A leucine at the end of a helix marks this site on a DksA-type zinc finger protein from Agarivorans, with a run of three glutamates in the loop beyond it. The binder is a nanobody. Every structure and binding effect here is computed, not measured.

Target: MEFRDYQLRLTQQLEQLKSEIISILTASEKTSLKLTADKLQSLTNEELIDQALKLQLSELTTQLKQLQRVDAALCQIDLGLYGLCSDCEEEIEIGRLENDPSTQRCQRCSDKHRMFKRRESFAL

Starting binder: EVQLVESGGGLVQPGRSLTLSCAASGFTFSRYPMGWYRQAPGKQRELVAAISRKRTNYADSVKGRFTISRDNAKNSIYLQMNSLRPEDTALYYCAARDIPAALLYWGQGTQVTVSS

Backbone model:
Amino acid sequence: MEFRDYQLRLTQQLEQLKSEIISILTASEKTSLKLTADKLQSLTNEELIDQALKLQLSELTTQLKQLQRVDAALCQIDLGLYGLCSDCEEEIEIGRLENDPSTQRCQRCSDKHRMFKRRESFAL
Amino acid sequence: EVQLVESGGGLVQPGRSLTLSCAASGFTFSRYPMGWYRQAPGKQRELVAAISRKRTNYADSVKGRFTISRDNAKNSIYLQMNSLRPEDTALYYCAARDIPAALLYWGQGTQVTVSS
Repeated sequence: MEFRDYQLRLTQQLEQLKSEIISILTASEKTSLKLTADKLQSLTNEELIDQALKLQLSELTTQLKQLQRVDAALCQIDLGLYGLCSDCEEEIEIGRLENDPSTQRCQRCSDKHRMFKRRESFAL
Repeated sequence: EVQLVESGGGLVQPGRSLTLSCAASGFTFSRYPMGWYRQAPGKQRELVAAISRKRTNYADSVKGRFTISRDNAKNSIYLQMNSLRPEDTALYYCAARDIPAALLYWGQGTQVTVSS
């Protein structure tokens, strides 16, 4: 799959995440979150990514984590450095990128990260 | 706070060389990809060169003439510009991203003017 195809898929993921973030905030009972949704609707994609990642809103934890991955991948494409593992900088396996173009870790580093989380859970 | 300070711009004759520097502070320098962008009057900002820990990338228009390098001890990146052309005239920006956090930082820019 060519970089242009990954860029298109990532842009589609970004548009989906924008819609999800705005929908969640608009559905909130809190007026402050509804006002935030109105503000985000008026932003360009670049402005929205920048502002949304700064909000640190717990209601959006899942969406903001995925937004970070999508933005990082788009930035890596722009820099001409797409497809490198964030931990070791070796090439991410093609199959992982084809499955999810926002993938940030190769299989080895992903497995290492997962095993670390399991140890911390049992150490309680 | 993150700060990026470019220097080394100036007026040079075609065919000459110039070295740009970007000093960084306020983040863990060695972990982040950095790059040089440029913007000529009336044009969109474009990538010139990027550097990560193991990789470099160059715009086609500067390959073979420009070299990006990194000095982690000095928290700096450099752009060596050889065989300068009038088309290289632009405001040059240093940029960094905190991947995976996706924060983008820019310097204020340094002007490069290539003219007789």

Initially, the binder's Tyr37, Leu47 and Ala50 surround that leucine, Leu79. CDR2 meets the target's Glu89, Glu90 and Glu91, while CDR3 lies along the helix. Each mutant is made from the incumbent, the best design so far. Mutated residues always belong to the binder, and their partners to the target.

## Mutant 1

Lysine replaces Arg53, which touches Glu89 and the Asp87 backbone; leucine replaces Arg97, which pairs with Asp71; and proline replaces Ile99, which rests on Ala72 and Gln76. The prediction is no real gain or loss, so the incumbent stays. Lys53 keeps the backbone hydrogen bond to Glu89. Leu97 finds Leu79 and Pro99 finds Ser86, perhaps offsetting the lost contacts.

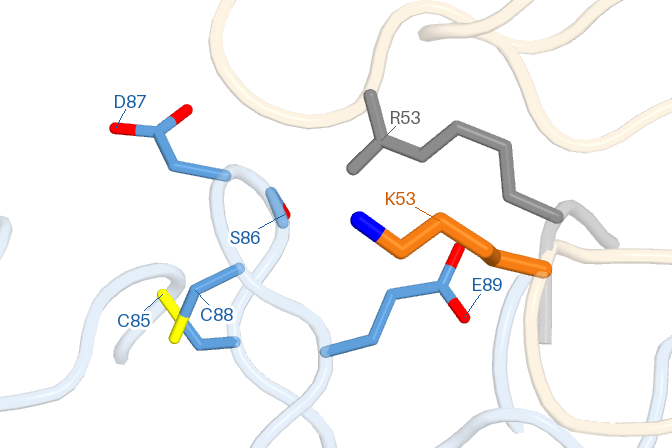
Lysine (orange) in place of Arg53 (gray), with target Asp87 and Glu89 (blue). Dashes in these pictures mark polar contacts in a single prediction; the description keeps to bonds found in a majority of the models.

## Mutant 2

Tyrosine goes in place of Ile51, which grazes Leu81, and histidines in place of Lys54, salt-bridged to Glu90, and Asn57, hydrogen-bonded to the Leu79 backbone. Our model suggests that this greatly hinders recognition. No reliable pose emerges, possibly because the rings cannot reproduce those polar bonds.

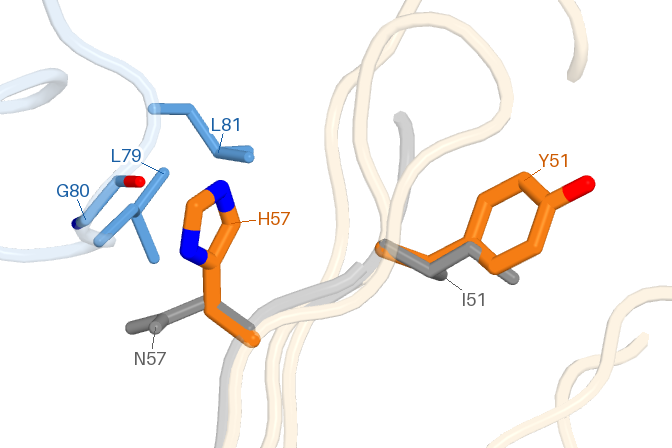
Histidine at 57 and tyrosine at 51, overlaid on the incumbent's pose near target Leu79 and Leu81.

## Mutant 3

Serine replaces Asn57, beside Leu79 and Gly80; glutamine replaces Ile99, on the helix; and tyrosine replaces Pro100, which brushes Gln68. Predicted binding underperforms the incumbent. The binder's placement is uncertain, but serine may be too short for asparagine's hydrogen bond.

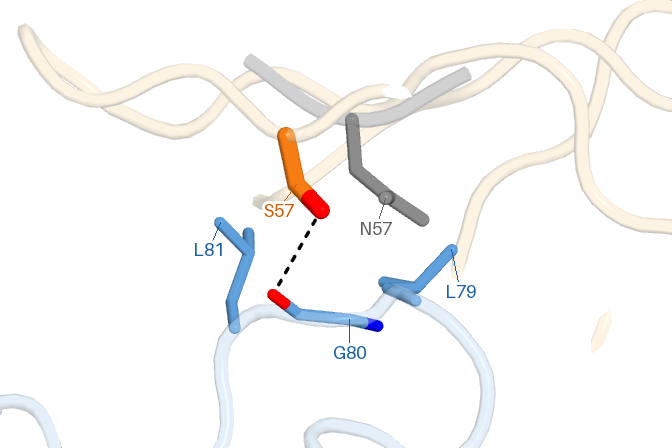
Serine in place of Asn57, with target Leu79, Gly80 and Leu81.

## Mutant 4

Asparagine and glutamate replace Ser52 and Arg53, both bonded to Glu89, and threonine replaces Arg97, the partner of Asp71. The computed effect on binding is negative, with no dependable pose. Removing two positive charges and adding a negative one probably suits this acidic surface poorly.

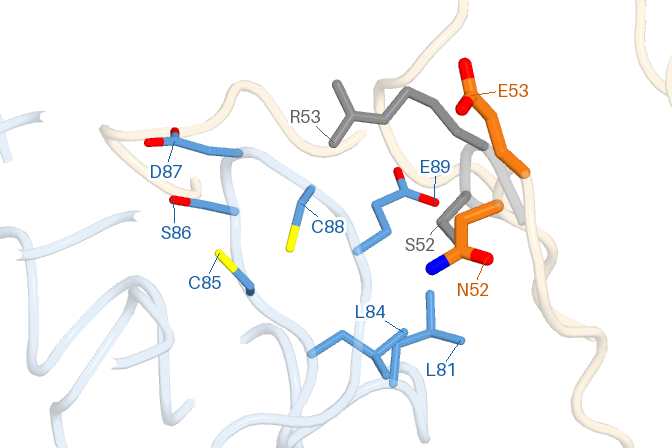
Glutamate at 53 and asparagine at 52, with target Asp87 and Glu89.

## Mutant 5

This mutant has tyrosine in place of Pro33, which skims Leu79 and Leu81; lysine in place of Arg53, on Glu89; and tryptophan in place of Arg55, which touches Leu84 and pairs with Glu91. The model expects binding to rise, and all three mutations carry forward.

Tyr33 covers Leu79 and Leu81 and hydrogen-bonds to Gln76. Trp55 keeps Leu84 and bonds to the Glu89 backbone, while Lys53 still holds Glu89. Burying nonpolar surface under the two rings plausibly outweighs the lost salt bridges to Glu91 and Asp71, though no mutation is tested alone.

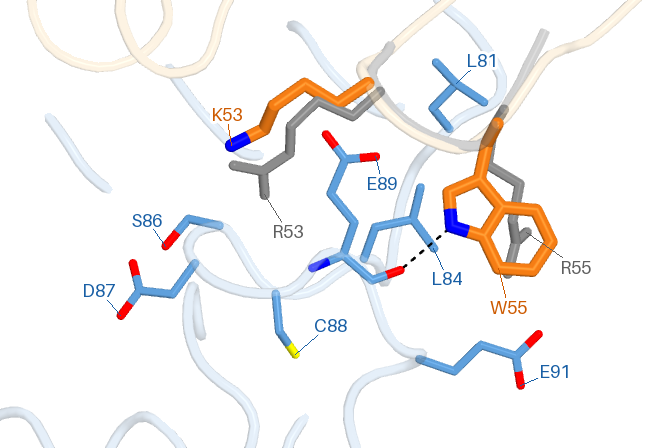
Tryptophan at 55 and lysine at 53, with target Leu84, Glu89 and Glu91.

## Mutant 6

Lysine replaces Trp55, on Leu84 and Glu89; valine replaces Arg97, now against Cys75 and Leu79; and asparagine replaces Ala102, on Asp71. This one is a drop, predicted to bind worse. Asn102 reaches Gln68 and Ala72, but Lys55 lacks the bond to Glu89 and Val97 scarcely reaches the helix. Those losses may add up.

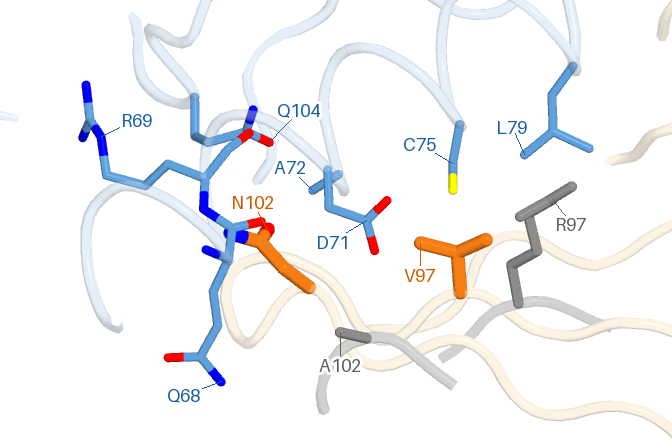
Asparagine at 102 and valine at 97, with target Gln68, Ala72 and Cys75.

## Mutant 7

Arginines replace Ser52 and Trp55, both hydrogen-bonded to Glu89, and methionine replaces Asn57, bonded to Leu79. Our model suggests that recognition suffers severely, and it offers no trustworthy pose. Arginine may crowd serine's small space, and methionine's side chain cannot donate a hydrogen bond.

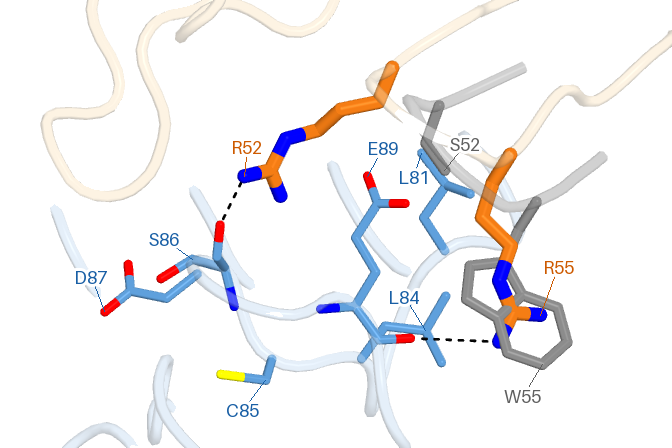
Arginines at 55 and 52, with target Leu84 and Glu89.

## Mutant 8

Aspartate replaces Ser52, the partner of Glu89, while glycine and histidine replace Arg97 and Ile99, both against Cys75. Modelled binding falls far short of the incumbent's. The new contacts are uncertain, but aspartate could repel Glu89, and glycine leaves no side chain for the helix.

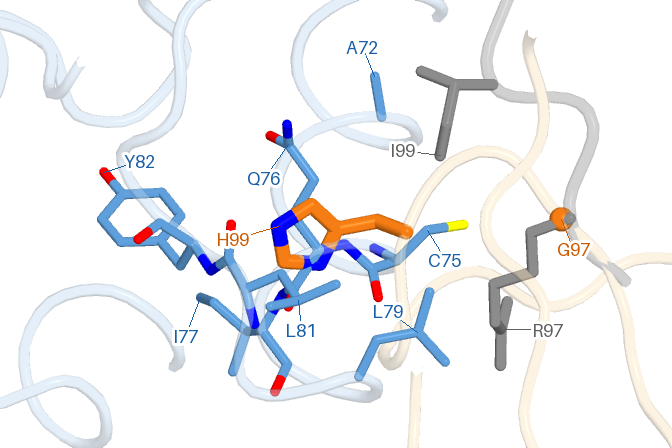
Histidine at 99 and glycine at 97, overlaid on the incumbent's pose near target Cys75 and Leu79.

## Mutant 9

Proline goes in place of Ile99, on Ala72 and Cys75, and leucine in place of Pro100, just touching Gln68. The predicted effect is neutral, and neither is kept. The Pro99 backbone bonds to Gln76, Leu100 meets Ser86, and binder Arg97 regains Asp71. This looks like an even trade for isoleucine's packing.

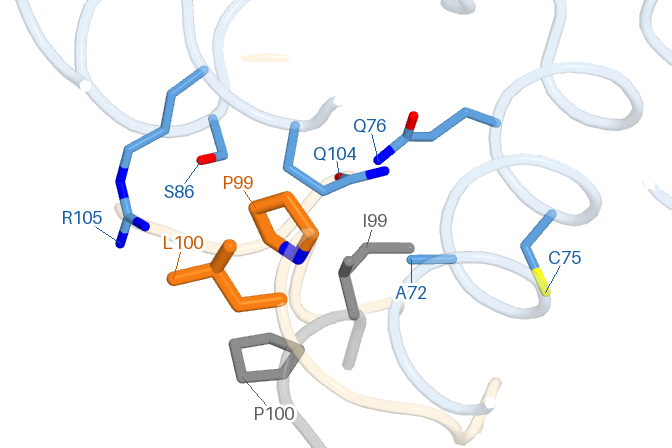
Proline at 99 and leucine at 100, with target Gln76 and Ser86.

## Mutant 10

Aspartate replaces Arg31, which has no lasting contact; glycine replaces Ser52, bonded to Glu89; and leucine replaces Arg97, on Cys75 and Leu79. The model expects binding to fall sharply. Leu97 still lies against the helix and Asp31 stays free, but both Gly52 and binder Trp55 lack their position's earlier bond to Glu89. Since mutant 1 tolerates Leu97, the missing serine hydroxyl is the likeliest cause.

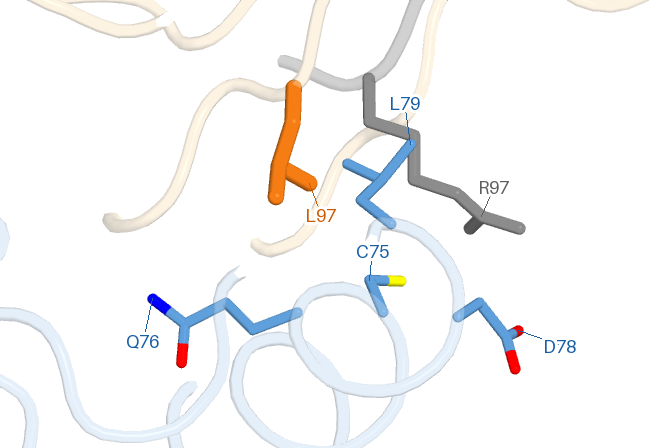
Leucine in place of Arg97, with target Cys75, Gln76 and Leu79.

## Mutant 11

Arginine replaces Trp55, on Leu84 and Glu89, and proline replaces Ile99, on Ala72 and Cys75. Predicted to bind worse, this mutant is dropped. Arg55 keeps only Leu84, and Pro99 hardly meets the helix. Loosening both loops together may be the cost.

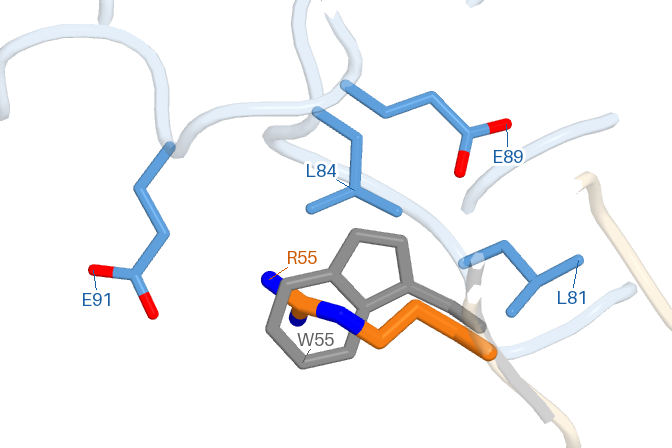
Arginine in place of Trp55, with target Leu84 and Glu89.

## Mutant 12

Aspartate replaces the unengaged Arg31; arginine replaces Trp55, on Leu84 and Glu89; and alanine replaces Arg97, on Cys75 and Leu79. Our model suggests that recognition is about unchanged, so the incumbent stays. Arg55 again holds only Leu84, and Ala97 merely grazes Leu79. Added packing by binder Tyr37, Ala50 and Ile99 may compensate; neither Trp55 nor Arg97 appears indispensable.

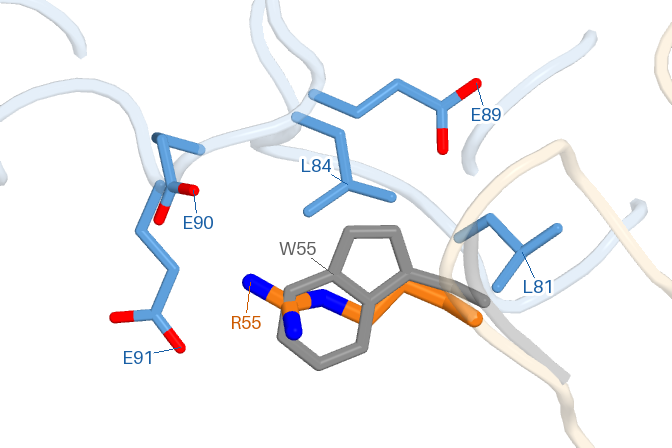
Arginine in place of Trp55, with target Leu84, Glu89 and Glu91.

## Mutant 13

Glycine replaces Lys54, paired with Glu90; aspartate replaces Asn57, bonded to the Leu79 backbone; and lysine replaces Arg97, on the helix. Predicted binding underperforms the incumbent by a wide margin, with no settled pose. Losing a salt bridge and swapping a hydrogen-bond donor for a negative charge could both contribute.

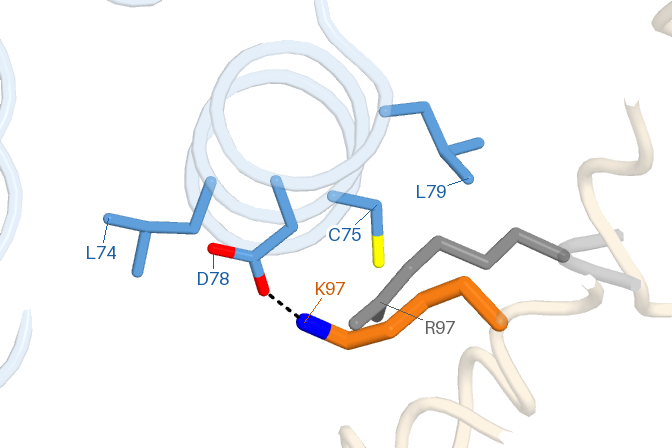
Lysine in place of Arg97, with target Cys75, Asp78 and Leu79.

## Mutant 14

Valines go in place of Tyr33, which engages Gln76, Leu79 and Leu81, and Leu104, which brushes Glu46. The computed effect is positive, and this becomes the incumbent. Val33 only skims the leucines and Val104 has no stable partner, although binder Ile99 gains Gln76 and Leu79. The contacts do not readily explain the gain.

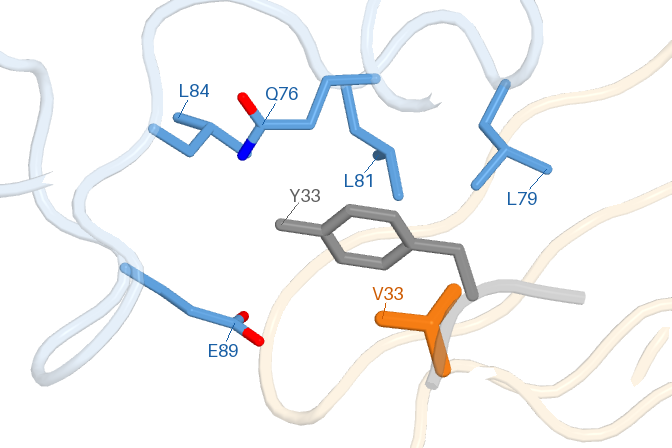
Valine in place of Tyr33, with target Gln76, Leu79 and Leu81.

## Mutant 15

Tryptophan and leucine replace Arg97 and Ile99, which together cover the helix from Ala72 to Leu79, and aspartate replaces Pro100, lightly touching Gln68, Ala72 and Ser86. The model expects binding to fall steeply. The pose shifts, leaving Trp97 only Leu79 and Leu99 only Gln76. Asp100 pairs with Arg105 but sits near Asp87, so repulsion may compound the thinner packing.

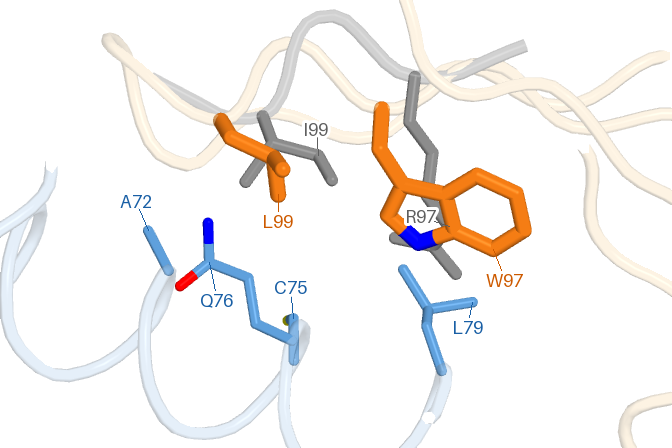
Leucine at 99 and tryptophan at 97, with target Cys75, Gln76 and Leu79.

## Mutant 16

Tyrosine goes in place of Val33, which skims Leu79 and Leu81; histidine in place of Asp98, which has no regular partner; and leucine in place of Pro100, at the edge of Ser86. This is a keeper, predicted to bind better. Tyr33 lies against Gln76 and both leucines, Leu100 reaches Ser86 and Gln104, and His98 stays unengaged. Binder Arg97 regains Asp71, and the Ile99 backbone bonds to Gln76. Similar CDR3 contacts accompany Leu100 without a gain in mutant 9, so the benefit may depend on the combination.

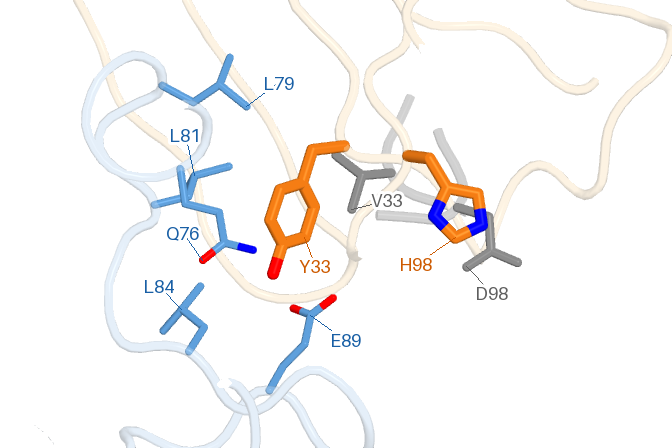
Tyrosine at 33 and histidine at 98, with target Gln76, Leu79 and Leu81.

## What the target favors

Mutant 16 is the best design overall, with a confidently modelled interface and predicted binding far better than the start. It carries Tyr33, Lys53, Trp55, His98, Leu100 and Val104.

Final binder: EVQLVESGGGLVQPGRSLTLSCAASGFTFSRYYMGWYRQAPGKQRELVAAISKKWTNYADSVKGRFTISRDNAKNSIYLQMNSLRPEDTALYYCAARHILAALVYWGQGTQVTVSS

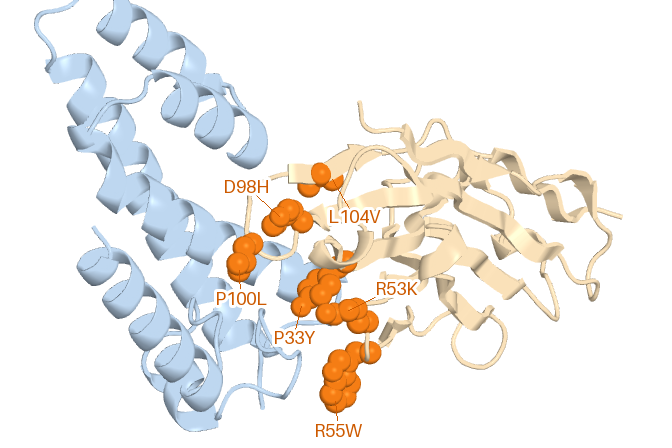
The final complex, with the target pale blue, the binder pale orange and side chains that differ from the start as orange spheres.

The predictions favor a precise polar grip from the binder's CDR2: a small hydroxyl at 52 for target Glu89, lysine at 54 for Glu90, and an amide at 57 for the Leu79 backbone. Every mutant altering one of these fares worse, though always alongside other mutations. Position 53 accepts arginine or lysine.

They also favor nonpolar cover for the target's leucines, with binder Leu47 and Ala50 on Leu79 and Trp55 on Leu84. Tyrosine at 33 spans Leu79 and Leu81, although valine there also appears in an improved mutant. CDR3 is more forgiving. Its best modelled arrangement has Arg97 lying along the helix to Asp71, Ile99 at Gln76, and Leu100 against Ser86 and Gln104.

The predictions argue against acidic side chains at binder positions 52, 53, 57 and 100, against enlarging or removing the Ser52 side chain, and against giving up contacts in both loops without new packing to compensate.